The target is a calcium-binding protein from Cyanophyceae.

Target sequence: MRDGRQFIGNNQILNTGSGNDTVNVRFAVGGNNIRTASGNDIVYAGTNNRIDTGAGDDILFLGSASGNNIVTGGSGQDLFWITENDALLPANTNIIADYRANQGDLIGFFSTSLSWDSLGTDWDYRQAGANTIIEAFGQDMAILNGINASTLTQANFIFN

Starting minibinder sequence: MRVRVDLYPNSNADIADLSDDDPDLIVEYFTVDTEAELRAKLHAIVAKNFAGGFAFFREVPDDE

Predicted starting complex, target first:
């Protein structure tokens, strides 16, 4: 627990250790390497950070700033919220380095009008080389590294 | 909102080991009204005071 302080570092390494951590780095300058290790962690990603949440069932909010993050959920059931607000989308695409459907990982659209039924209209996903790109509202929101787009189904997505 | 920024320009220590008694600790205060102003001010303070190290902020009472 951080006494209510939020990290705003530039090109730093932040390790929060074991335990269920909540890390908000949305105001950080960027270039940071952030590790929350074991536990069920919650991370509000900022801009241009590398984030590894390790073991446990982790939740990552990737739409809270300008994007350009590279995130690793690690083992466990991880939830990647790739949007957080229809009105303020990240300017740069986030990269999910290790999406694992077989571990129950989910791609989420938080606080949006999107649904599975609006696939192809308001959002879509496509193969790009070895990767899947997920777009919404005309912007590329996330890249799923090494994922064949044809393997994704409704079960891989969550909408709120 | 009234904001306090703590800067540890010379520390590569584990975040758990940072001390309020660090002789190199730099503290900045400012007041802003919006999130956009908050972000701009925080980034300017970090850039002005050092190229690296640890930096944190928190909201504080208006009279601090």
């Amino acid at each position: 627990m951080r006494d209510g302080r939020q990290f705003i570092g530039n090109n730093q390494i932040l390790n929060t250790g074991s335990g269920n951590d909540t890390v908000n780095v949305r105001f950080a300058v960027g270039g940071n390497n952030i590790r929350t290790a074991s536990g069920n962690d919650i991370v509000y990603a900022g801009t241009n950070n590398r984030i590894d949440t390790g073991a446990g069932d982790d939740i990552l909010f990737l739409g809270s700033a300008s994007g350009n993050n590279i995130v690793t959920g690690g083992s466990g059931q991880d939830l990647f919220w790739i949007t957080e607000n229809d009105a303020l989308l990240p300017a740069n695409t986030n990269i999910i380095a290790d999406y694992r459907a077989n571990q129950g990982d989910l791609i989420g659209f938080f606080s949006t009008s999107l649904s599975w039924d609006s696939l192809g209209t308001d959002w879509d996903y496509r193969q790009a080389g070895a990767n899947t790109i997920i777009e919404a509202f005309g912007q590329d929101m996330a890249i799923l590294n090494g994922i064949n787009a044809s393997t994704l189904t409704q079960a891989n997505f969550i909408f709120n | 909102m009234r904001v306090r920024v703590d800067l540890y320009p010379n520390s590569n220590a584990d975040i758990a080991d940072l001390s309020d008694d660090d002789p190199d600790l730099i503290v900045e205060y400012f007041t802003v009204d919006t999130e956009a102003e908050l972000r701009a001010k925080l980034h300017a303070i970090v850039a002005k005071n050092f190229a690296g190290g640890f930096a944190f902020f928190r909201e504080v009472p208006d009279d601090e």

Every structure and outcome here is a computational prediction, and none comes from an assay.

## Mutant 1

We begin with four mutations in the binder: Asp6 to Ser, Ser11 to Ala, Glu35 to Ser and Phe57 to Ile. Asp6 and Glu35 form salt bridges with the target's Arg5 and Arg26, while Ser11 has no stable partner. Phe57 pairs its backbone with the target's Gln6 and rests against Ile8 and Phe27.

Predicted binding is greatly reduced, so the starting design remains the parent. No reliable complex emerges. Removing the acids and shrinking the aromatic side chain could each contribute.

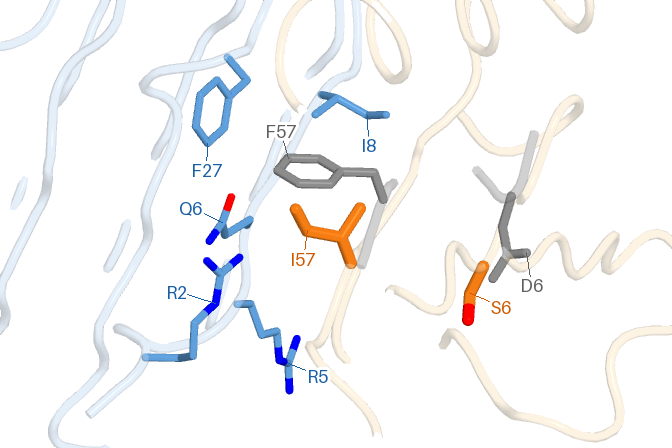
Phe57 to Ile and Asp6 to Ser near the target's Arg5, Gln6, Ile8 and Phe27, with old side chains gray, new ones orange and target residues blue. Throughout, dashed lines are the polar contacts of just the one model drawn; the description keeps to bonds found in a majority of the models.

## Mutant 2

Next come Phe50 to Asn, in the helix, and Phe54 to Thr, in the third strand. Phe50 makes no lasting contact, and Phe54 leans on the target's Phe7.

The predicted effect is positive, and this becomes the parent. Asn50 grazes the target's Asn10, and Thr54 brushes its Phe7 and Gln12. Small polar residues may suit this partly polar edge better than bulky rings.

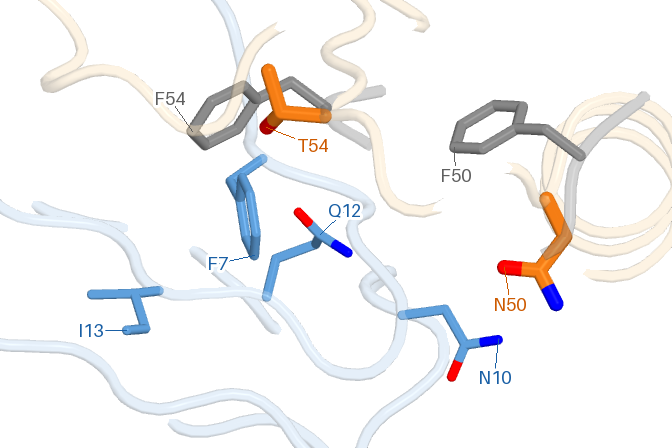
Phe54 to Thr and Phe50 to Asn beside the target's Phe7, Asn10 and Gln12.

## Mutant 3

Now we change Tyr8 to Trp in the first strand, where the tyrosine hydrogen-bonds to the target's Arg5.

Predicted binding is essentially unchanged, and Tyr8 stays. Tryptophan only skims Arg5, and the binder's Gly53 loses a hydrogen bond to the target's Gln12. Apparently neither bond is critical.

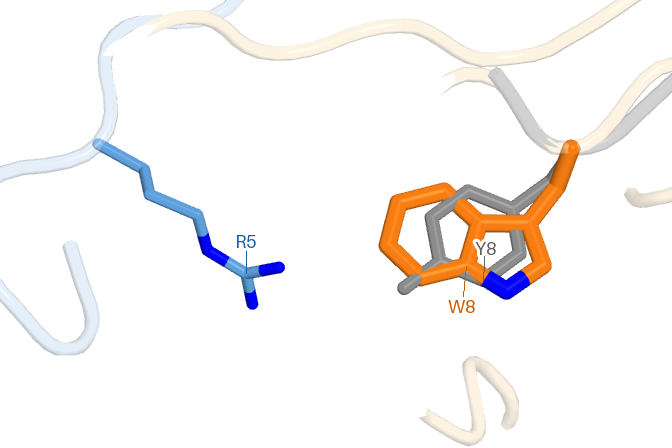
Tyr8 to Trp next to the target's Arg5.

## Mutant 4

Here we have Asp14 to Tyr and Lys41 to Arg. Asp14, in the binder's long loop, hydrogen-bonds to the target's Asn15. Lys41, on the helix, has no regular partner.

The mutant ranks better, and both mutations carry forward. Tyr14 lies against Asn15, neighboring Ile15 pairs its backbone with that same target residue, and Thr54 settles onto the target's Phe7. Arg41 stays out of contact, so a better-seated loop is the likelier explanation.

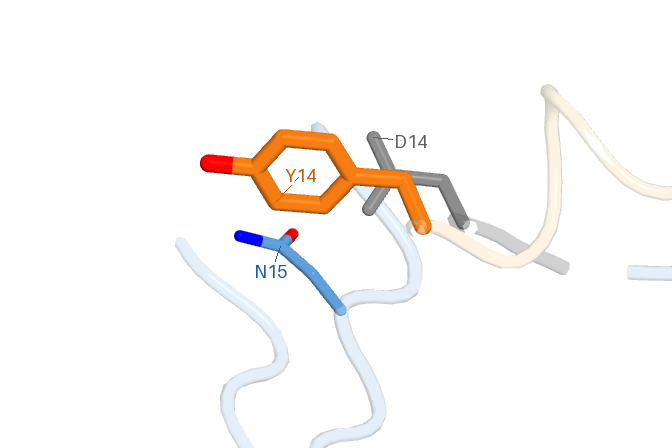
Asp14 to Tyr beside the target's Asn15.

## Mutant 5

Consider Arg39 to Gln with Phe56 to Ile. From the helix, Arg39 hydrogen-bonds to the backbone of the target's Arg26, despite their like charges, and touches Phe27. From the third strand, Phe56 covers the target's Met1, Arg5, Gln6, Phe7 and Leu14.

The predicted effect is strongly negative, and we keep the parent. The model cannot place this binder with confidence. Relieving the charge repulsion may not repay the loss of arginine's reach and the ring's broad surface.

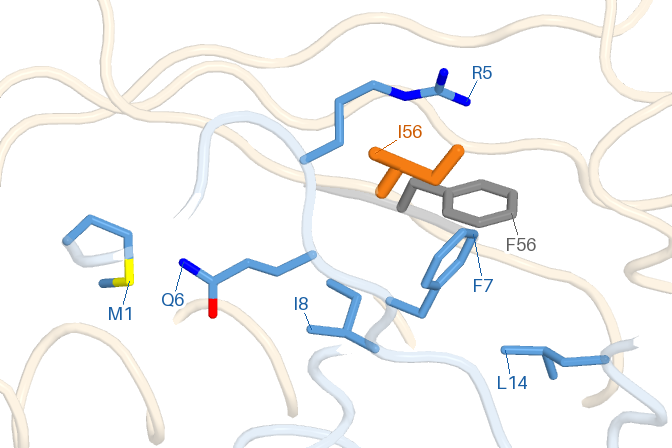
Phe56 to Ile among the target's Met1, Arg5, Gln6, Phe7 and Leu14.

## Mutant 6

This mutant combines Asn12 to Glu, Ile15 to Phe, Leu42 to Phe and Ala55 to Glu. In the loop, Asn12 brushes the target's Gln12 and Ile13, while Ile15 contacts its Met1, Asn15 and Thr16. Leu42 sits against the target's Ile8 and Phe27, and Ala55 pairs its backbone with Ile8.

It ranks far worse and is dropped. With no dependable structure, we can only suspect crowding from the new rings, or the cost of a charge beside hydrophobic Ile8.

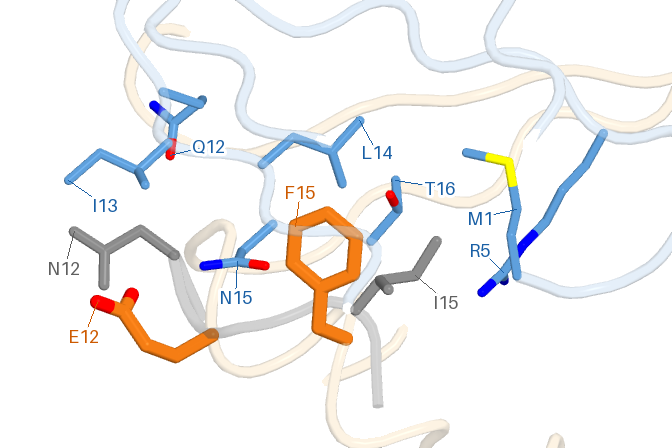
Ile15 to Phe and Asn12 to Glu, laid onto the parent's pose near the target's Gln12, Ile13, Asn15 and Thr16.

## Mutant 7

At the entrance to the third strand, we try Gly53 to Asp and Thr54 to Arg. Gly53 makes a backbone hydrogen bond to the target's Gln12, and Thr54 touches its Phe7.

The pair is expected to reduce affinity, so the parent stands. Both new residues merely graze Gln12. Although Leu18 gains a hydrogen bond to the target's Arg5, Ile15 loses its hold on the target's Asn15 and Thr16. Larger, charged residues here may disturb the loop's seating.

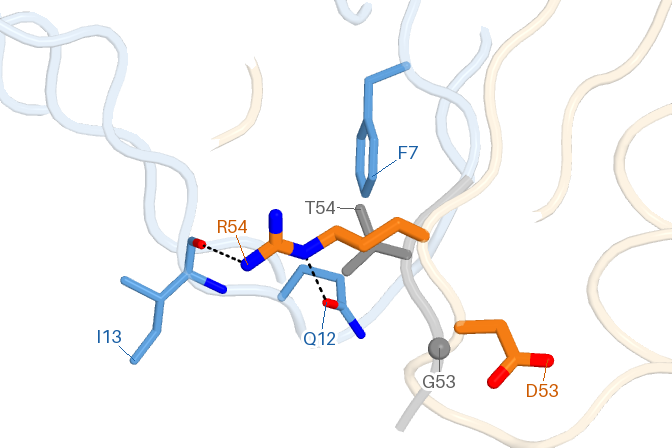
Gly53 to Asp and Thr54 to Arg near the target's Phe7 and Gln12.

## Mutant 8

Back in the long loop, we change Ala16 to Asp. The alanine has no consistent contact with the target.

Predicted binding is improved, and Asp16 joins the parent. It makes no lasting contact either, but Asn12 now rests on the target's Ile13, and Ala13 pairs its backbone with that residue. The benefit seems indirect, perhaps through the loop's shape.

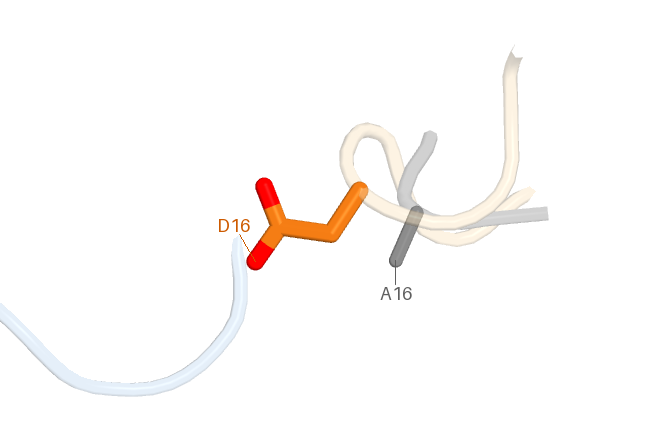
Ala16 to Asp, with no target residue close enough to draw.

## Mutant 9

In the same loop comes Asn10 to Lys. The binder's asparagine lightly touches the target's Gln12.

This one ranks worse and is set aside. Lys10 finds no partner, and the contacts just gained with the target's Ile13 disappear, along with a hydrogen bond from Ala13 to its Asn15. In this parent, lysine appears to loosen the loop.

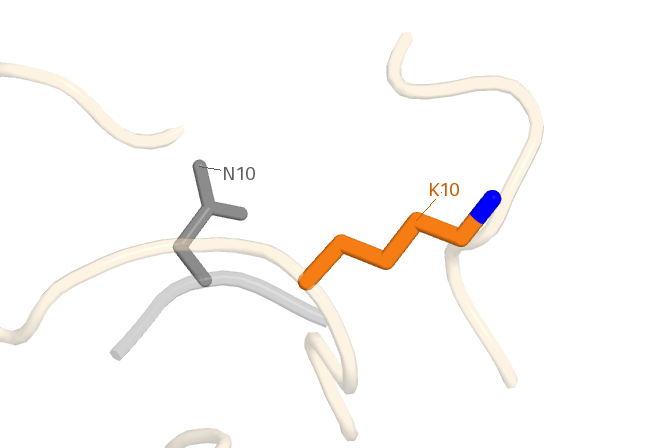
Asn10 to Lys, with the old binder laid onto the new pose and no target residue within drawing range.

## Mutant 10

Now take Ala13 to Pro and Val46 to Ile. Ala13 forms backbone hydrogen bonds with the target's Ile13 and Asn15. Val46, on the helix, contacts its Ile8 and Val29.

The predicted effect is negative, and neither mutation is kept. Ile46 retains the same partners. Pro13 still touches Ile13 but no longer pairs with its backbone. Proline has no amide hydrogen to donate, which plausibly explains the setback.

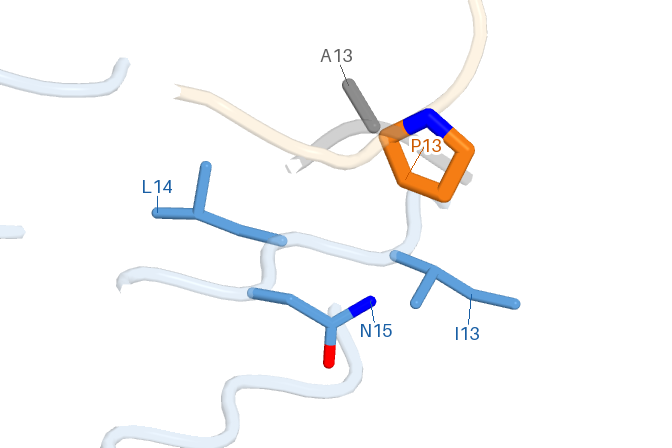
Ala13 to Pro along the target's Ile13, Leu14 and Asn15.

## Mutant 11

Leu42 to Phe and Phe57 to Leu exchange side chains between helix and strand. Both original residues contact the target's Ile8 and Phe27.

Predicted binding falls sharply, leaving the parent in place. No convincing pose is found. The overall composition is identical, so this hydrophobic patch probably depends on where each shape sits.

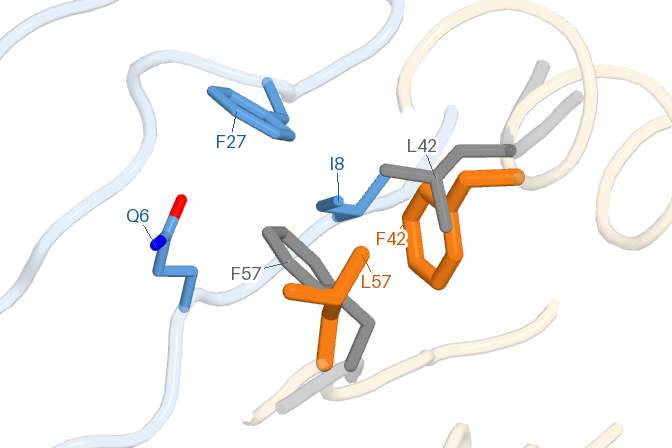
Phe57 to Leu and Leu42 to Phe by the target's Gln6, Ile8 and Phe27.

## Mutant 12

Here the mutations are Leu7 to Ile, Asn10 to Lys and Gly52 to Asn. Leu7, in the first strand, has no stable target contact. Asn10 grazes the target's Gln12, and Gly52, at the helix end, makes a backbone hydrogen bond to it.

Together they are expected to enhance affinity, giving us a new parent. None of the new residues holds the target, but Asn12 gains hydrogen bonds to its Gln12 and Ile13. Lys10 was unfavorable alone, so its companions may compensate by repositioning the loop.

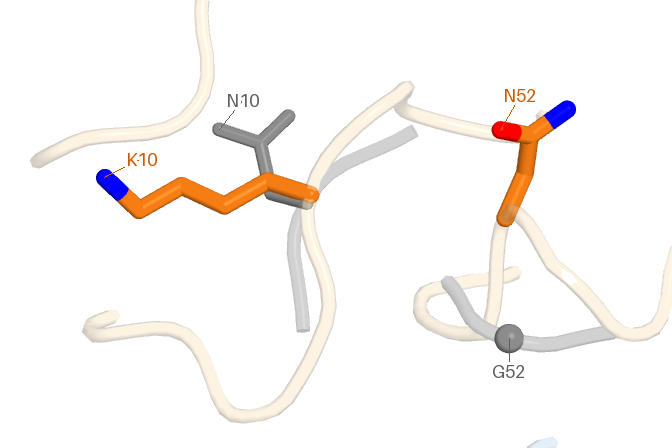
Gly52 to Asn and Asn10 to Lys, with the old binder laid onto the new pose and no target residue near enough to show.

## Mutant 13

We turn to Asn12 to Met and Tyr14 to His. Asn12 hydrogen-bonds to the target's Gln12 and Ile13, and Tyr14 lies against its Asn15.

The mutant ranks much worse, and we discard it. Met12 and His14 still touch Ile13 and Asn15, respectively, but the hydrogen bonds at position 12 are gone. Methionine cannot replace asparagine's amide, and the smaller ring at 14 may add to the cost.

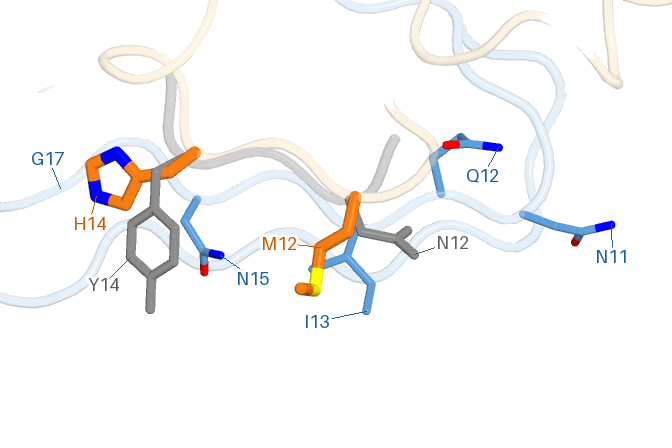
Asn12 to Met and Tyr14 to His beside the target's Gln12, Ile13 and Asn15.

## Mutant 14

In the third strand, we try Phe56 to Asp and Phe57 to Thr. Between them, these rings cover the target's Arg5 through Ile8, plus its Met1, Leu14 and Phe27.

The predicted effect is severely negative, so the parent holds. The complex cannot be modelled reliably. Short polar side chains at both positions probably leave too little surface to bury.

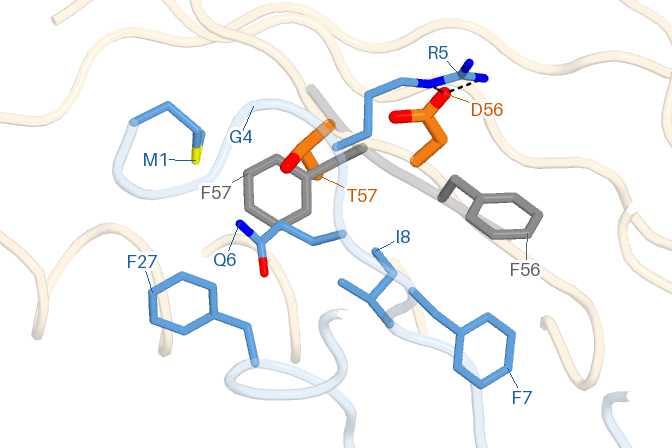
Phe56 to Asp and Phe57 to Thr facing the target's Arg5 through Ile8 and Phe27.

## Mutant 15

At the same positions come Phe56 to Ile and Phe57 to Leu. The first ring spans the target's Met1, Arg5 through Phe7, and Leu14, and the second its Gln6, Ile8 and Phe27.

Predicted binding is heavily reduced, and neither mutation survives. Ile56 reaches only Arg5 and Phe7. Leu57 keeps the backbone pairing but loses Ile8, while the binder's Arg39 loses its bond to the target's Arg26. Hydrophobicity alone seems insufficient without enough reach.

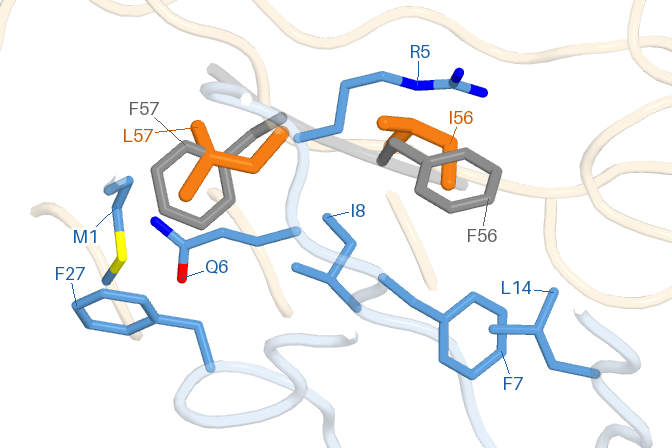
Phe56 to Ile and Phe57 to Leu near the target's Arg5, Phe7, Ile8 and Phe27.

## Mutant 16

Next are Asp6 to Glu, Ala55 to Ser and Phe56 to Trp. Asp6 by now has no steady partner. Ala55 pairs with the target's Ile8, and Phe56 covers the surface around its Arg5 and Phe7.

This combination ranks worse, and the parent remains. Glu6 gains a salt bridge to Arg5, Ser55 still pairs with Ile8, and Trp56 keeps most of the old contacts. Asn50 and Gly53 gain bonds to the target's Gln12, but Asn12 and Ala13 lose theirs to its Ile13. The loop's losses may outweigh the gains.

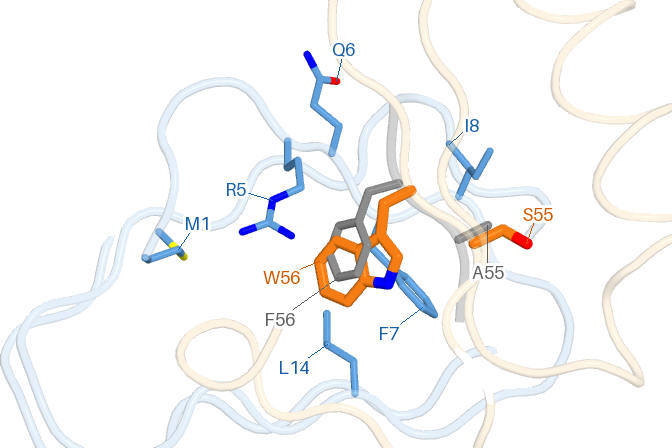
Phe56 to Trp and Ala55 to Ser near the target's Arg5, Phe7, Ile8 and Leu14.

## Mutant 17

Now we combine Asn12 to His with three helix mutations: Glu35 to Leu, Leu38 to Phe and Leu42 to Lys. Asn12 bonds to the target's Gln12 and Ile13. All three helix residues touch its Phe27, and Leu42 also meets Ile8.

The set is expected to reduce affinity drastically and is not kept. No trustworthy pose results. Burying lysine in a hydrophobic patch is one likely cost, though any of the mutations could contribute.

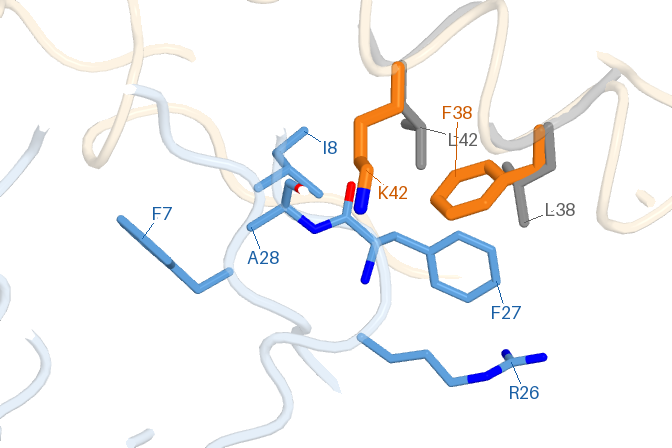
Leu42 to Lys and Leu38 to Phe, laid onto the parent's pose near the target's Ile8 and Phe27.

## Mutant 18

This mutant carries Glu35 to Asp, Ala55 to Leu, Phe56 to Glu and Glu59 to Asp. Glu35 touches the target's Phe27, Ala55 its Ile8, and Phe56 the surface around its Arg5 and Phe7. Glu59, in the third strand, has no lasting partner.

Predicted binding is improved, and all four carry forward. Asp35 and Asp59 form salt bridges with the target's Arg2. Glu56 bridges to Arg5 while still touching Phe7, and Leu55 maintains the pairing with Ile8. Charge matching plausibly outweighs the hydrogen bonds that Tyr8 and Asn12 lose. Notice that position 56 can give up its ring here, with Phe57 intact.

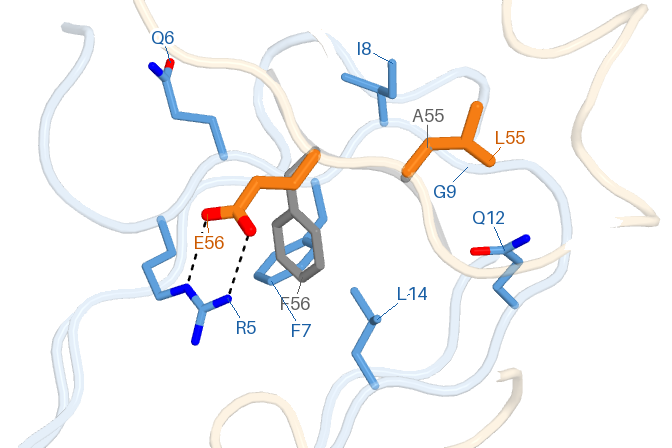
Phe56 to Glu and Ala55 to Leu beside the target's Arg5, Phe7 and Ile8.

## What the predictions favor

Mutant 18 is the best design overall. It ranks far better than the start, and its interface is predicted with confidence.

Final sequence: MRVRVDIYPKSNAYIDDLSDDDPDLIVEYFTVDTDAELRARLHAIVAKNNANGTLEFRDVPDDE

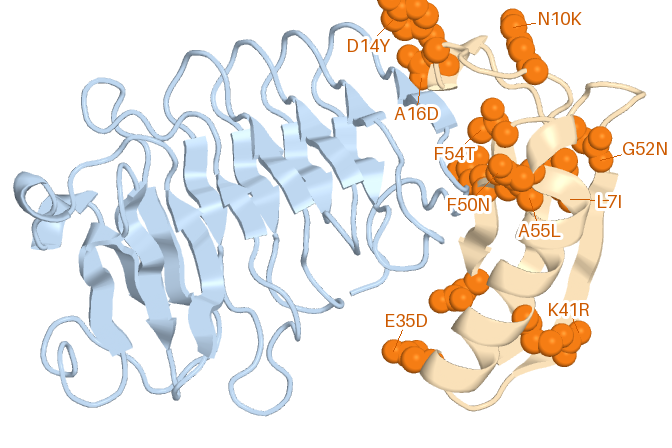
The final complex, with the target pale blue, the binder pale orange and side chains that differ from the start as orange spheres.

The predictions favor a binder whose strand, at positions 55 and 57, pairs with the backbone of the target's Ile8 and Gln6. Around the target's Ile8, Phe27 and Val29, they favor closely fitted hydrophobic residues: Leu38, Leu42, Val46, Leu55 and Phe57. Arg39 and His43 add hydrogen bonds to the target's backbone at Arg26 and Phe27.

Around that core, the preferred chemistry is more polar. Acids at binder positions 35, 56 and 59 meet the target's Arg2 and Arg5, while small polar residues at 50 and 54 and glycine at 53 suit the edge near its Phe7 and Gln12. The long loop does best lying along the target's Ile13 to Gly17, with Asn12, Tyr14 and Ile15 in contact and Asp16 apparently helping indirectly.

The predictions argue against replacing Phe57, Leu42 or Asn12, since every mutant that did so ranks far worse, although none changed one of them alone. They also discourage proline at 13 and charged residues at 53 and 54, each tried only in combination, and any new contact gained at the expense of the loop's fit against the target.